# Tuning an antibody Fv against a PqqD family protein

The target is a PqqD family protein from Bacteroidota: MKLRKDLMLRNLGDEYVIIDPEQDMIDMSKVYTLNETAAFLWRELQGEEFSVATVTEVLLTYYNVDRAIAEADALRLVQDFERQGLLTE

The starting Fv, numbered sequentially along each chain: VH: EVQLVESGGGLVQPGGSLRLSCAASGFTISSYFMHWVRQAPGKGLEWVASINVGDGSTSYADSVKGRFTISADTSKNTAYLQMNSLRAEDTAVYYCARSGGGSPRYQEKGLLFYWGQGTLVTVSS VL: DIQMTQSPSSLSASVGDRVTITCRASQSILKALAWYQQKPGKAPKLLIYSADRLQSGVPSRFSGSRSGTDFTLTISSLQPEDFATYYCQQGRSNPLTFGQGTKVEIK

Here is the predicted structure of the unmutated complex.
């Protein structure tokens, strides 16, 4: 799977938002927010073919985290990205 | 402004002990990995030890295991390196370094974003 | 252990030259690589993190790239203040390991 390349990541201080600039920014209720770890993953996965296993290995590489925790979080993140329409079709 | 200030270096005889301190300001160490890296005169950089200040877990280079102990005191916002059974090959400038940002669940561990000025340890008879 | 092989060990270049320094990891480290600059008598300073990300306050003439396990630091137009020793470092696994360093001398 791949992330959409037509979206913008914006830093709002304590959080990050994903914005679709083609929607003319009319409806701010449609922005998707990321915490700092998810924003890091968004940047590291840009342009990459990835899976849940890929996300797991990125988390284990950069962070001190148990594999079981990273696997569960990676699955949840991918499911959230799919539900929010952040992946390419 | 993130600052790290090392202290406690000096001249010590082989087999002696020394305790280095790394006073942190501009951030709270409890959310970070803290590291010690050393550089022998005219040589490259060598990682020595790391501590996850949040959970207290530690790791050490093989060359120092059993002799050095990394620790942290969050009330003083300070990391320490206790060095025992010192050898001539431990002679180096010792740098304190901090990891990148993170959260309690996902603490960044491996890249060294901020460095102190270093403190010189000389082990000589 | 992950070995970092850095080359060249030293180089001389003129102001304005494009300089490249390479670092090879003995196994995959993904993008967990940093480049540091160290001037004589000073602590290392972070230039590049995550292989290609420029640290805040670092001039844009510095850049990093990755191809597999091969990493490159580039200085697009060498300045007098860039004479220093440069180190790569992998952050994927303990022990954390550094390249041997590259001394850049300006003629």
């Amino acid at each position: 799977m791949k992330l959409r390349k037509d979206l913008m990541l914006r830093n709002l201080g304590d959080e990050y938002v994903i914005i679709d600039p083609e929607q003319d920014m009319i409806d701010m209720s449609k922005v998707y927010t990321l915490n700092e770890t998810a924003a890091f993953l968004w940047r590291e996965l840009q342009g990459e073919e990835f899976s849940v296993a890929t996300v797991t290995e990125v988390l284990l590489t950069y962070y001190n985290v148990d594999r079981a925790i990273a696997e569960a979080d990676a699955l949840r993140l991918v499911q959230d990205f799919e539900r929010q329409g952040l992946l390419t079709e | 402004e993130v600052q790290l200030v090392e202290s406690g270096g000096g001249l010590v005889q082989p087999g002696g002990s020394l305790r280095l301190s790394c006073a942190a300001s501009g951030f709270t160490i409890s959310s970070y990995f803290m590291h010690w890296v050393r550089q022998a005169p005219g040589k490259g950089l060598e990682w020595v030890a790391s501590i996850n200040v949040g959970d207290g877990s530690t790791s050490y280079a093989d060359s120092v295991k059993g002799r050095f102990t990394i620790s942290a005191d969050t009330s003083k916002n300070t990391a320490y390196l206790q060095m025992n059974s010192l050898r001539a090959e431990d002679t180096a400038v010792y740098y304190c370094a901090r990891s990148g940002g993170g959260s309690p669940r996902y603490q960044e561990k491996g890249l060294l974003f901020y460095w102190g000025q270093g403190t010189l340890v000389t082990v000589s008879s | 252990d992950i070995q970092m092989t850095q080359s060249p060990s030293s180089l001389s270049a003129s102001v304005g030259d494009r300089v490249t320094i390479t670092c090879r990891a003995s196994q995959s480290i993904l993008k967990a690589l940093a480049w540091y600059q160290q001037k004589p008598g000073k602590a290392p300073k972070l230039l590049i993190y995550s292989a290609d990300r420029l640290q805040s306050g670092v001039p844009s003439r510095f850049s990093g790239s990755r191809s597999g396990t091969d990493f490159t630091l580039t200085i697009s137009s060498l300045q007098p203040e860039d004479f220093a020793t440069y180190y790569c470092q992998q952050g994927r696994s303990n022990p954390l390991t550094f390249g041997q360093g590259t001394k850049v001398e300006i003629k």

None of these binders was made or tested, so every structure and binding effect here is a prediction.

## 1. VL L30V and VL R53E

In the starting design, our current lead, VL L30 rests against target V58 and T61, while VL R53 lies against the like-charged target R43. Do L30V and R53E strengthen binding?

No, predicted binding gets weaker, and the lead stays. No reliable pose emerges, so we cannot tell whether the shorter valine or the reversed charge is responsible.

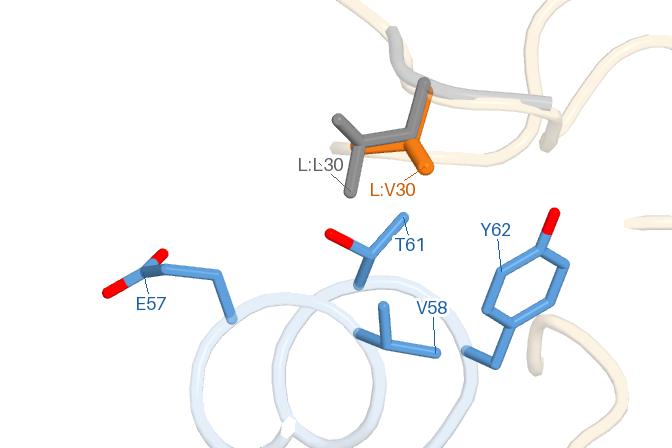
VL L30V overlaid on the earlier pose near target E57, V58, T61 and Y62, with the old side chain gray, the new one orange and target residues blue. In every panel, a dashed line is a polar contact in that particular model; a bond that most other predictions lack is treated as absent in the text.

## 2. VH Y106I and VH E108Q

In CDR-H3, VH Y106 packs against target T37, L59, Y63, V65 and D73, and hydrogen-bonds to D73. VH E108 leans on target Y63. Are Y106I and E108Q a gain-of-affinity pair?

No, they reduce predicted affinity and leave the pose uncertain. Isoleucine lacks tyrosine's ring and hydroxyl, a plausible cost, though E108Q may contribute.

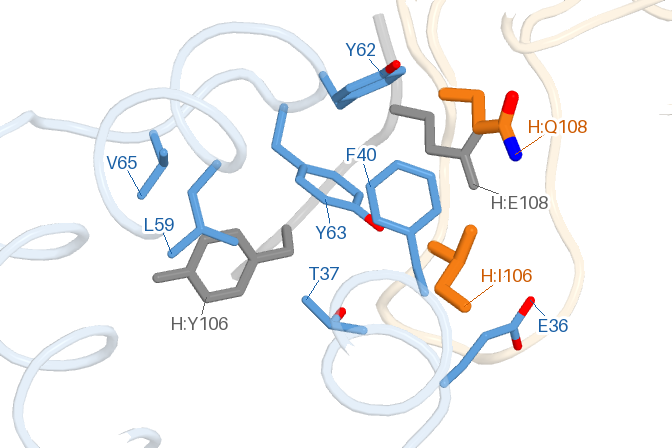
VH Y106I and E108Q overlaid on the earlier pose near target T37, L59, Y63 and V65.

## 3. VL L30V and VL A32I

VL L30 touches target V58 and T61. Its CDR-L1 neighbor A32 contacts target Y62, partly through a backbone hydrogen bond. If the lead acquired L30V and A32I, which way would binding move?

Downward, the prediction says. Two beta-branched residues might sit awkwardly in this loop, but there is no dependable pose to check.

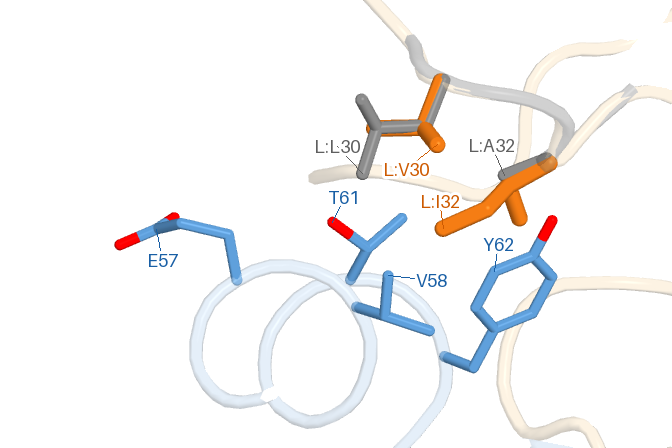
VL L30V and A32I overlaid on the earlier pose beside target V58, T61 and Y62.

## 4. VH I29L and VL A32I

VH I29, in CDR-H1, has no lasting target contact, and VL A32 sits against target Y62. Do I29L and A32I strengthen or weaken the complex?

Neither: predicted binding is about the same, and the lead stays. VL I32 packs on Y62, as do VH E108 and L111, while VH L29 remains uninvolved. VH N52 gains a hydrogen bond to target N64, but VL K31 and R92 lose theirs to target Y62 and T61. Gains and losses may cancel.

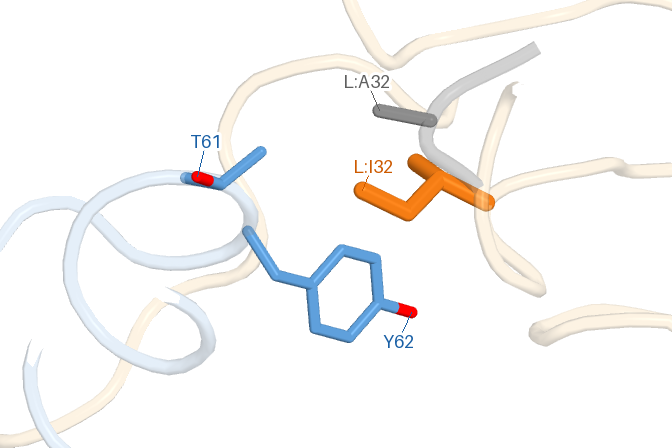
VL A32I beside target T61 and Y62.

## 5. VH S103D and VH E108W

VH S103 only grazes target T37, and VH E108 rests on target Y63. Is there any binding benefit from S103D and E108W?

Yes, a large predicted benefit, and this becomes the current lead. VH W108 packs against target F40, Y62 and Y63, and VL K31 gains a salt bridge to target E44. A broad indole should suit that aromatic patch better than a carboxylate. Since VH D103 makes no steady contact, tryptophan is the likelier contributor, though the pair is not separated.

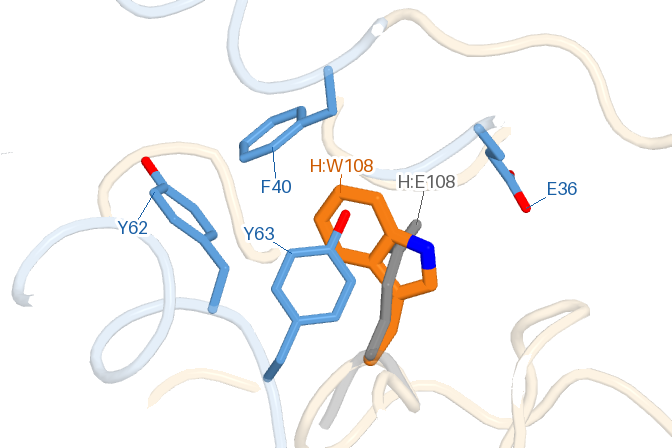
VH E108W among target E36, F40, Y62 and Y63.

## 6. VH F33S and VH K109E

VH F33 covers target N64. VH K109 lies along the target's Y62–N64 stretch and hydrogen-bonds to the backbone of target L60 and Y62. Do F33S and K109E strengthen binding?

No, predicted binding gets much weaker, with no trustworthy pose. Serine offers little packing surface, and glutamate cannot donate to backbone carbonyls as lysine can. Either could matter.

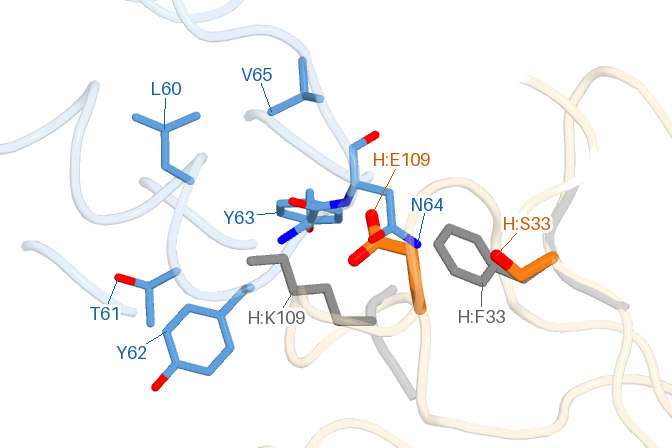
VH K109E and F33S overlaid on the earlier pose along target L60 to V65.

## 7. VH F33I and VL Y49D

VH F33 contacts target N64, while the framework residue VL Y49 packs against target E36 and hydrogen-bonds to it. Do F33I and Y49D bring a gain in affinity?

No, predicted affinity drops sharply, and the pose is unresolved. Aspartate would put negative charge near E36, and losing the VH F33 ring may add to the cost.

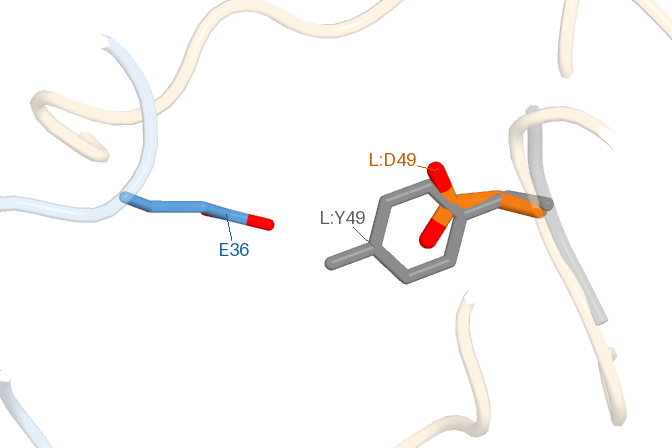
VL Y49D overlaid on the earlier pose next to target E36.

## 8. VH S31N and VH W108E

VH S31 makes no steady contact, whereas VH W108 sits against target F40, Y62 and Y63. Where would binding move with S31N and W108E?

Far downward, by prediction, with no convincing pose. Restoring glutamate removes the indole from the aromatic patch, which supports its importance without excluding an effect of S31N.

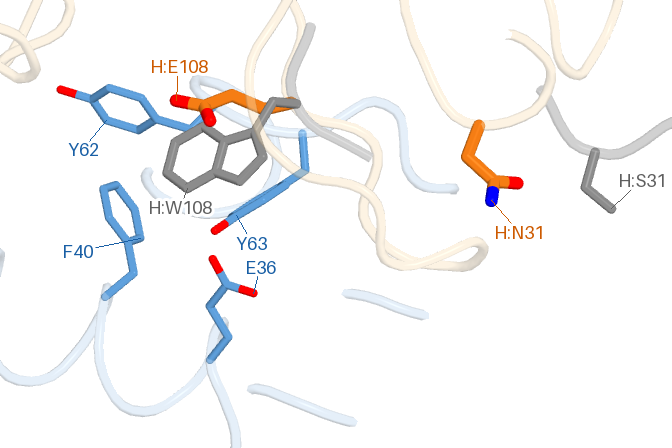
VH W108E and S31N, shown with target E36, F40, Y62 and Y63.

## 9. VL A32I

In the current lead, VL A32 only brushes target Y62. Does A32I alone strengthen or weaken the complex?

It strengthens the modelled complex and becomes the current lead. VL I32 packs against Y62, although VL K31 loses its contacts there. The larger hydrophobic side chain probably fills space beside the ring. Steps 3 and 4 show no such gain, so the benefit seems to depend on the other residues present.

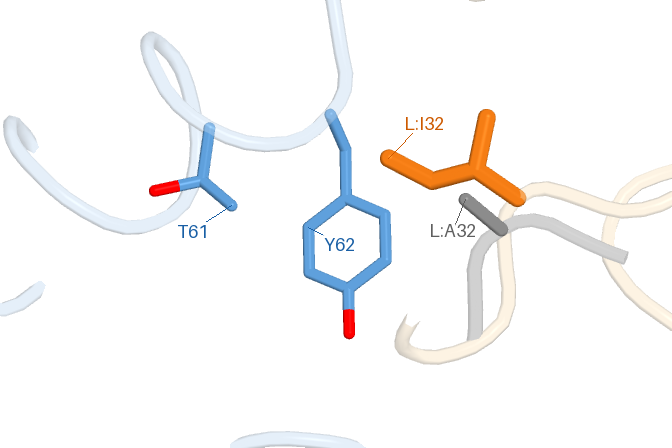
VL A32I against target T61 and Y62.

## 10. VH G101A and VL Y49N

VH G101 makes glancing contact with target E36, to which VL Y49 hydrogen-bonds. Any benefit from G101A and Y49N?

None: they are a large predicted liability, and no clear pose forms. Asparagine may be too short to reach E36, or alanine may constrain the glycine-rich CDR-H3.

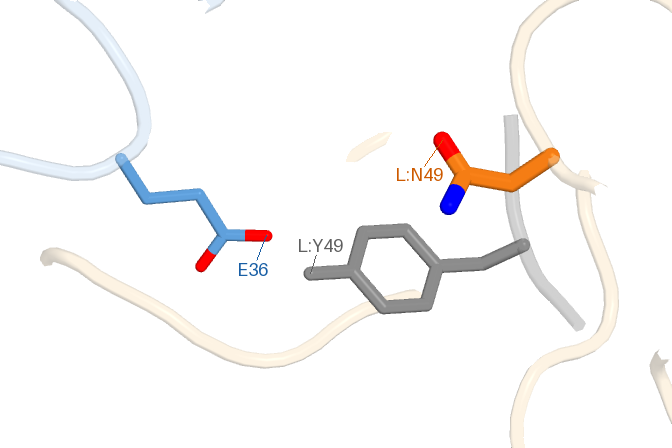
VL Y49N near target E36.

## 11. VH W108M and VL Y49R

VH W108 spans target F40, Y62 and Y63, and VL Y49 hydrogen-bonds to target E36. Do W108M and Y49R strengthen binding?

No, computed binding gets far weaker, and the pose shifts. VH M108 keeps F40 and Y63 but misses Y62. VL R49 ends up near the like-charged target R43, with no bond to E36. Thinner packing and repulsion could both contribute.

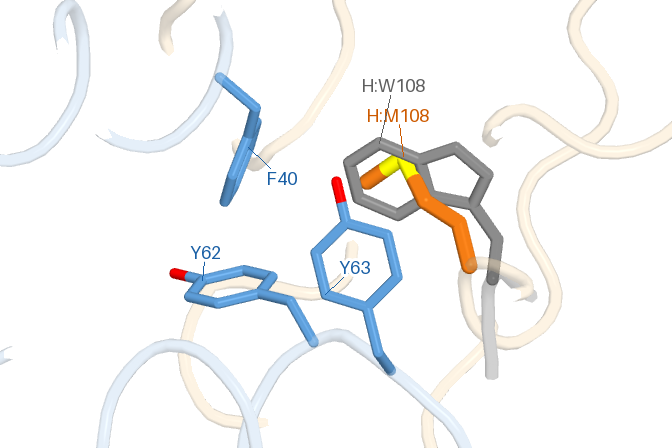
VH W108M beside target F40, Y62 and Y63.

## 12. VH D103N and VH Y106I

VH D103 has no stable contact, while VH Y106 touches target T37, L59, Y63, V65 and D73. Do D103N and Y106I raise affinity?

No, they greatly reduce predicted affinity. VH I106 retains Y63, V65 and D73, but loses T37, L59 and the hydrogen bond to D73. With VH N103 also making no steady contact, the missing tyrosine is the likelier cause.

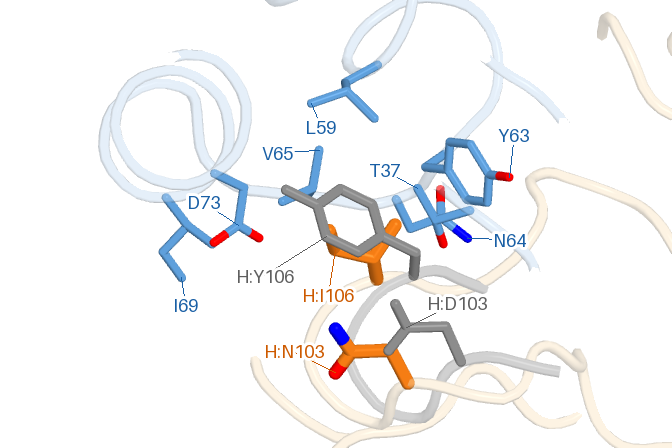
VH Y106I and D103N, shown with target T37, L59, Y63, V65 and D73.

## 13. VH D103T and VH Y106S

VH D103 still lacks a steady partner, and VH Y106 combines broad packing with its bond to target D73. Which way would D103T and Y106S move binding?

Steeply downward in the prediction, with no credible pose. Serine keeps a hydroxyl but probably lacks the reach and bulk this site needs. D103T's share is unknown.

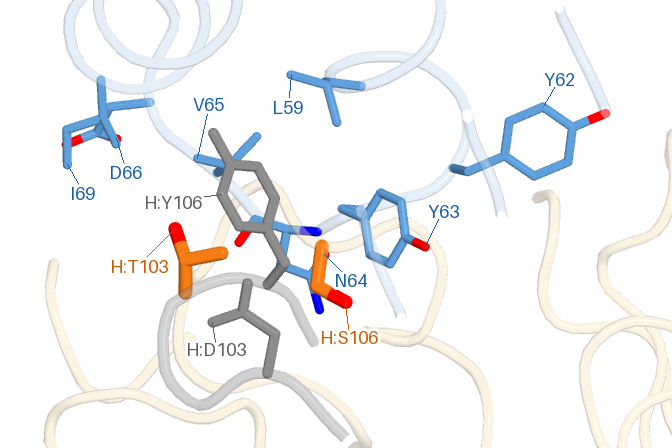
VH Y106S and D103T overlaid on the earlier pose near target L59, Y63, V65 and I69.

## 14. VL L30V and VL R53Y

VL L30 now rests on target Y62. VL R53, in CDR-L2, hydrogen-bonds to target Y16 and forms a salt bridge with target E36, but sits near target R43. Do L30V and R53Y strengthen or weaken the complex?

They strengthen it in the prediction, giving a new current lead. VL Y53 packs against target F40 and R43 and hydrogen-bonds to target E44. VL V30 stays on Y62, and VL K31 regains its contacts there. A neutral ring plausibly relieves repulsion while adding packing that step 1's glutamate could not, though neither substitution is tested alone.

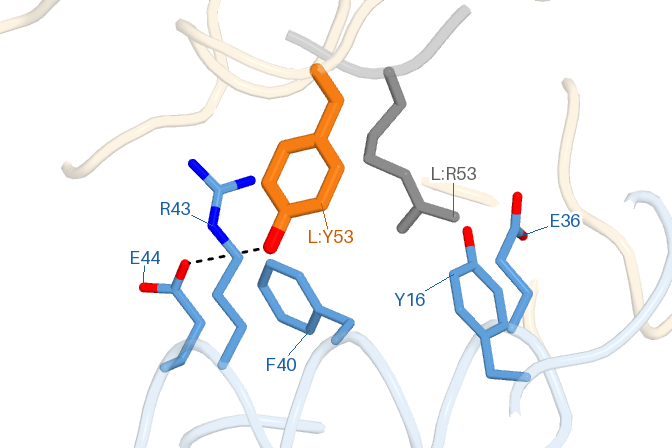
VL R53Y among target Y16, E36, F40, R43 and E44.

## 15. VL R92Y

In CDR-L3, VL R92 now scarcely reaches target T61. Any benefit from R92Y?

No predicted benefit and no harm, so the lead stays. VL Y92 finds no steady contact, suggesting this position now lies at the interface's fringe.

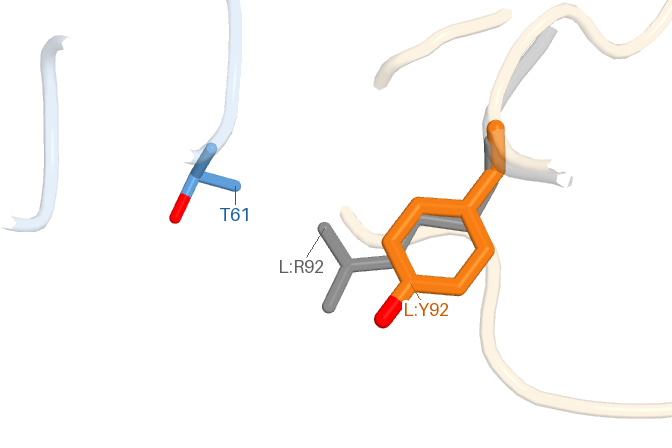
VL R92Y near target T61.

## 16. VL V30Y

VL V30 packs against target Y62. Does V30Y strengthen binding?

No, predicted binding stays about the same, and valine is kept. VL Y30 touches target T61 as well as Y62, but the extra contact brings no evident gain, perhaps because this edge is exposed.

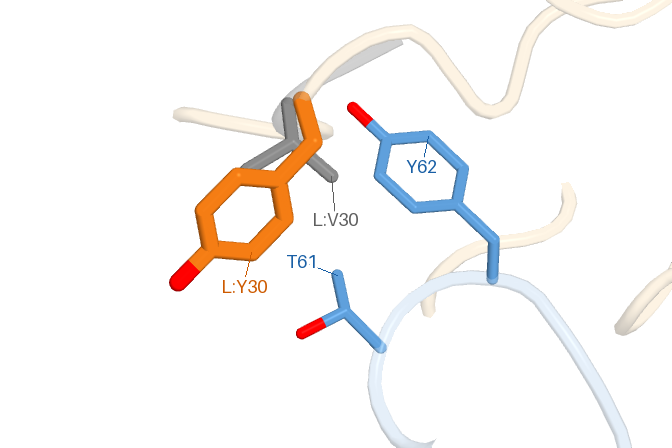
VL V30Y beside target T61 and Y62.

## 17. VH Y106R and VH G110N

VH Y106 holds its contacts with target T37, L59, Y63, V65 and D73, while VH G110 skims target N64. Are Y106R and G110N a gain-of-affinity pair?

No, predicted affinity falls sharply, and no firm pose remains. Arginine could in principle pair with D73, but may fit poorly against L59 and V65. Losing glycine could also strain the loop.

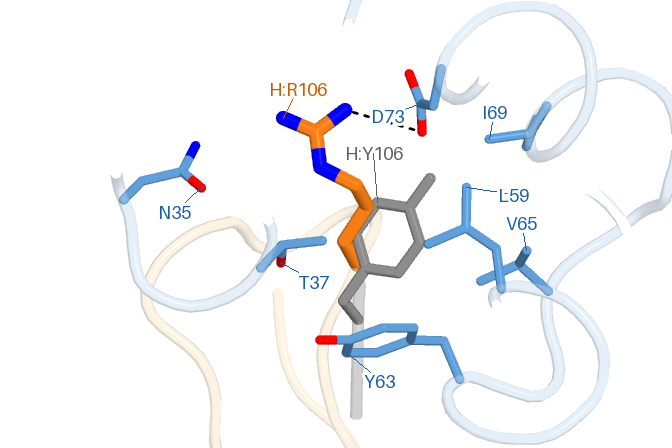
VH Y106R overlaid on the earlier pose among target T37, L59, Y63, V65 and D73.

## What this target wants from a binder

The best design is the lead from step 14, carrying VH S103D and E108W with VL L30V, A32I and R53Y. It has a confidently modelled interface and is predicted to bind far better than the start.

Its sequence: VH: EVQLVESGGGLVQPGGSLRLSCAASGFTISSYFMHWVRQAPGKGLEWVASINVGDGSTSYADSVKGRFTISADTSKNTAYLQMNSLRAEDTAVYYCARSGGGDPRYQWKGLLFYWGQGTLVTVSS VL: DIQMTQSPSSLSASVGDRVTITCRASQSIVKILAWYQQKPGKAPKLLIYSADYLQSGVPSRFSGSRSGTDFTLTISSLQPEDFATYYCQQGRSNPLTFGQGTKVEIK

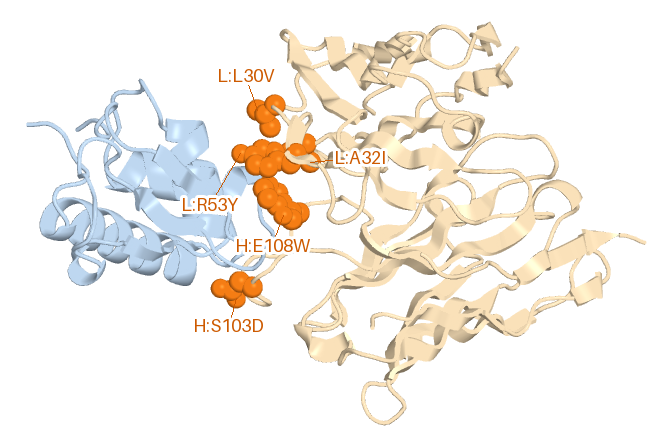
The final complex, with the target pale blue, the binder pale orange and the changed side chains as orange spheres.

The predictions favor large aromatics in CDR-H3: tryptophan at VH 108 against target F40, Y62 and Y63, and tyrosine at VH 106, packing on target L59 and V65 while hydrogen-bonding to D73. Around them, the favored designs retain VH R105's salt bridge to target D73, VH Q107 and K109's bonds to the target backbone, and VH F33 on target N64.

On VL, they favor isoleucine at 32 against target Y62, lysine at 31 paired with target E44, and tyrosines at 49 and 53 hydrogen-bonding to target E36 and E44, respectively. VL 30 and 92 appear more tolerant.

The predictions argue against smaller or charged replacements at VH 106 and 108, acidic residues facing target E36 or in place of VH K109, and positive charge beside target R43. Those warnings come from paired substitutions, so each individual cost remains an inference.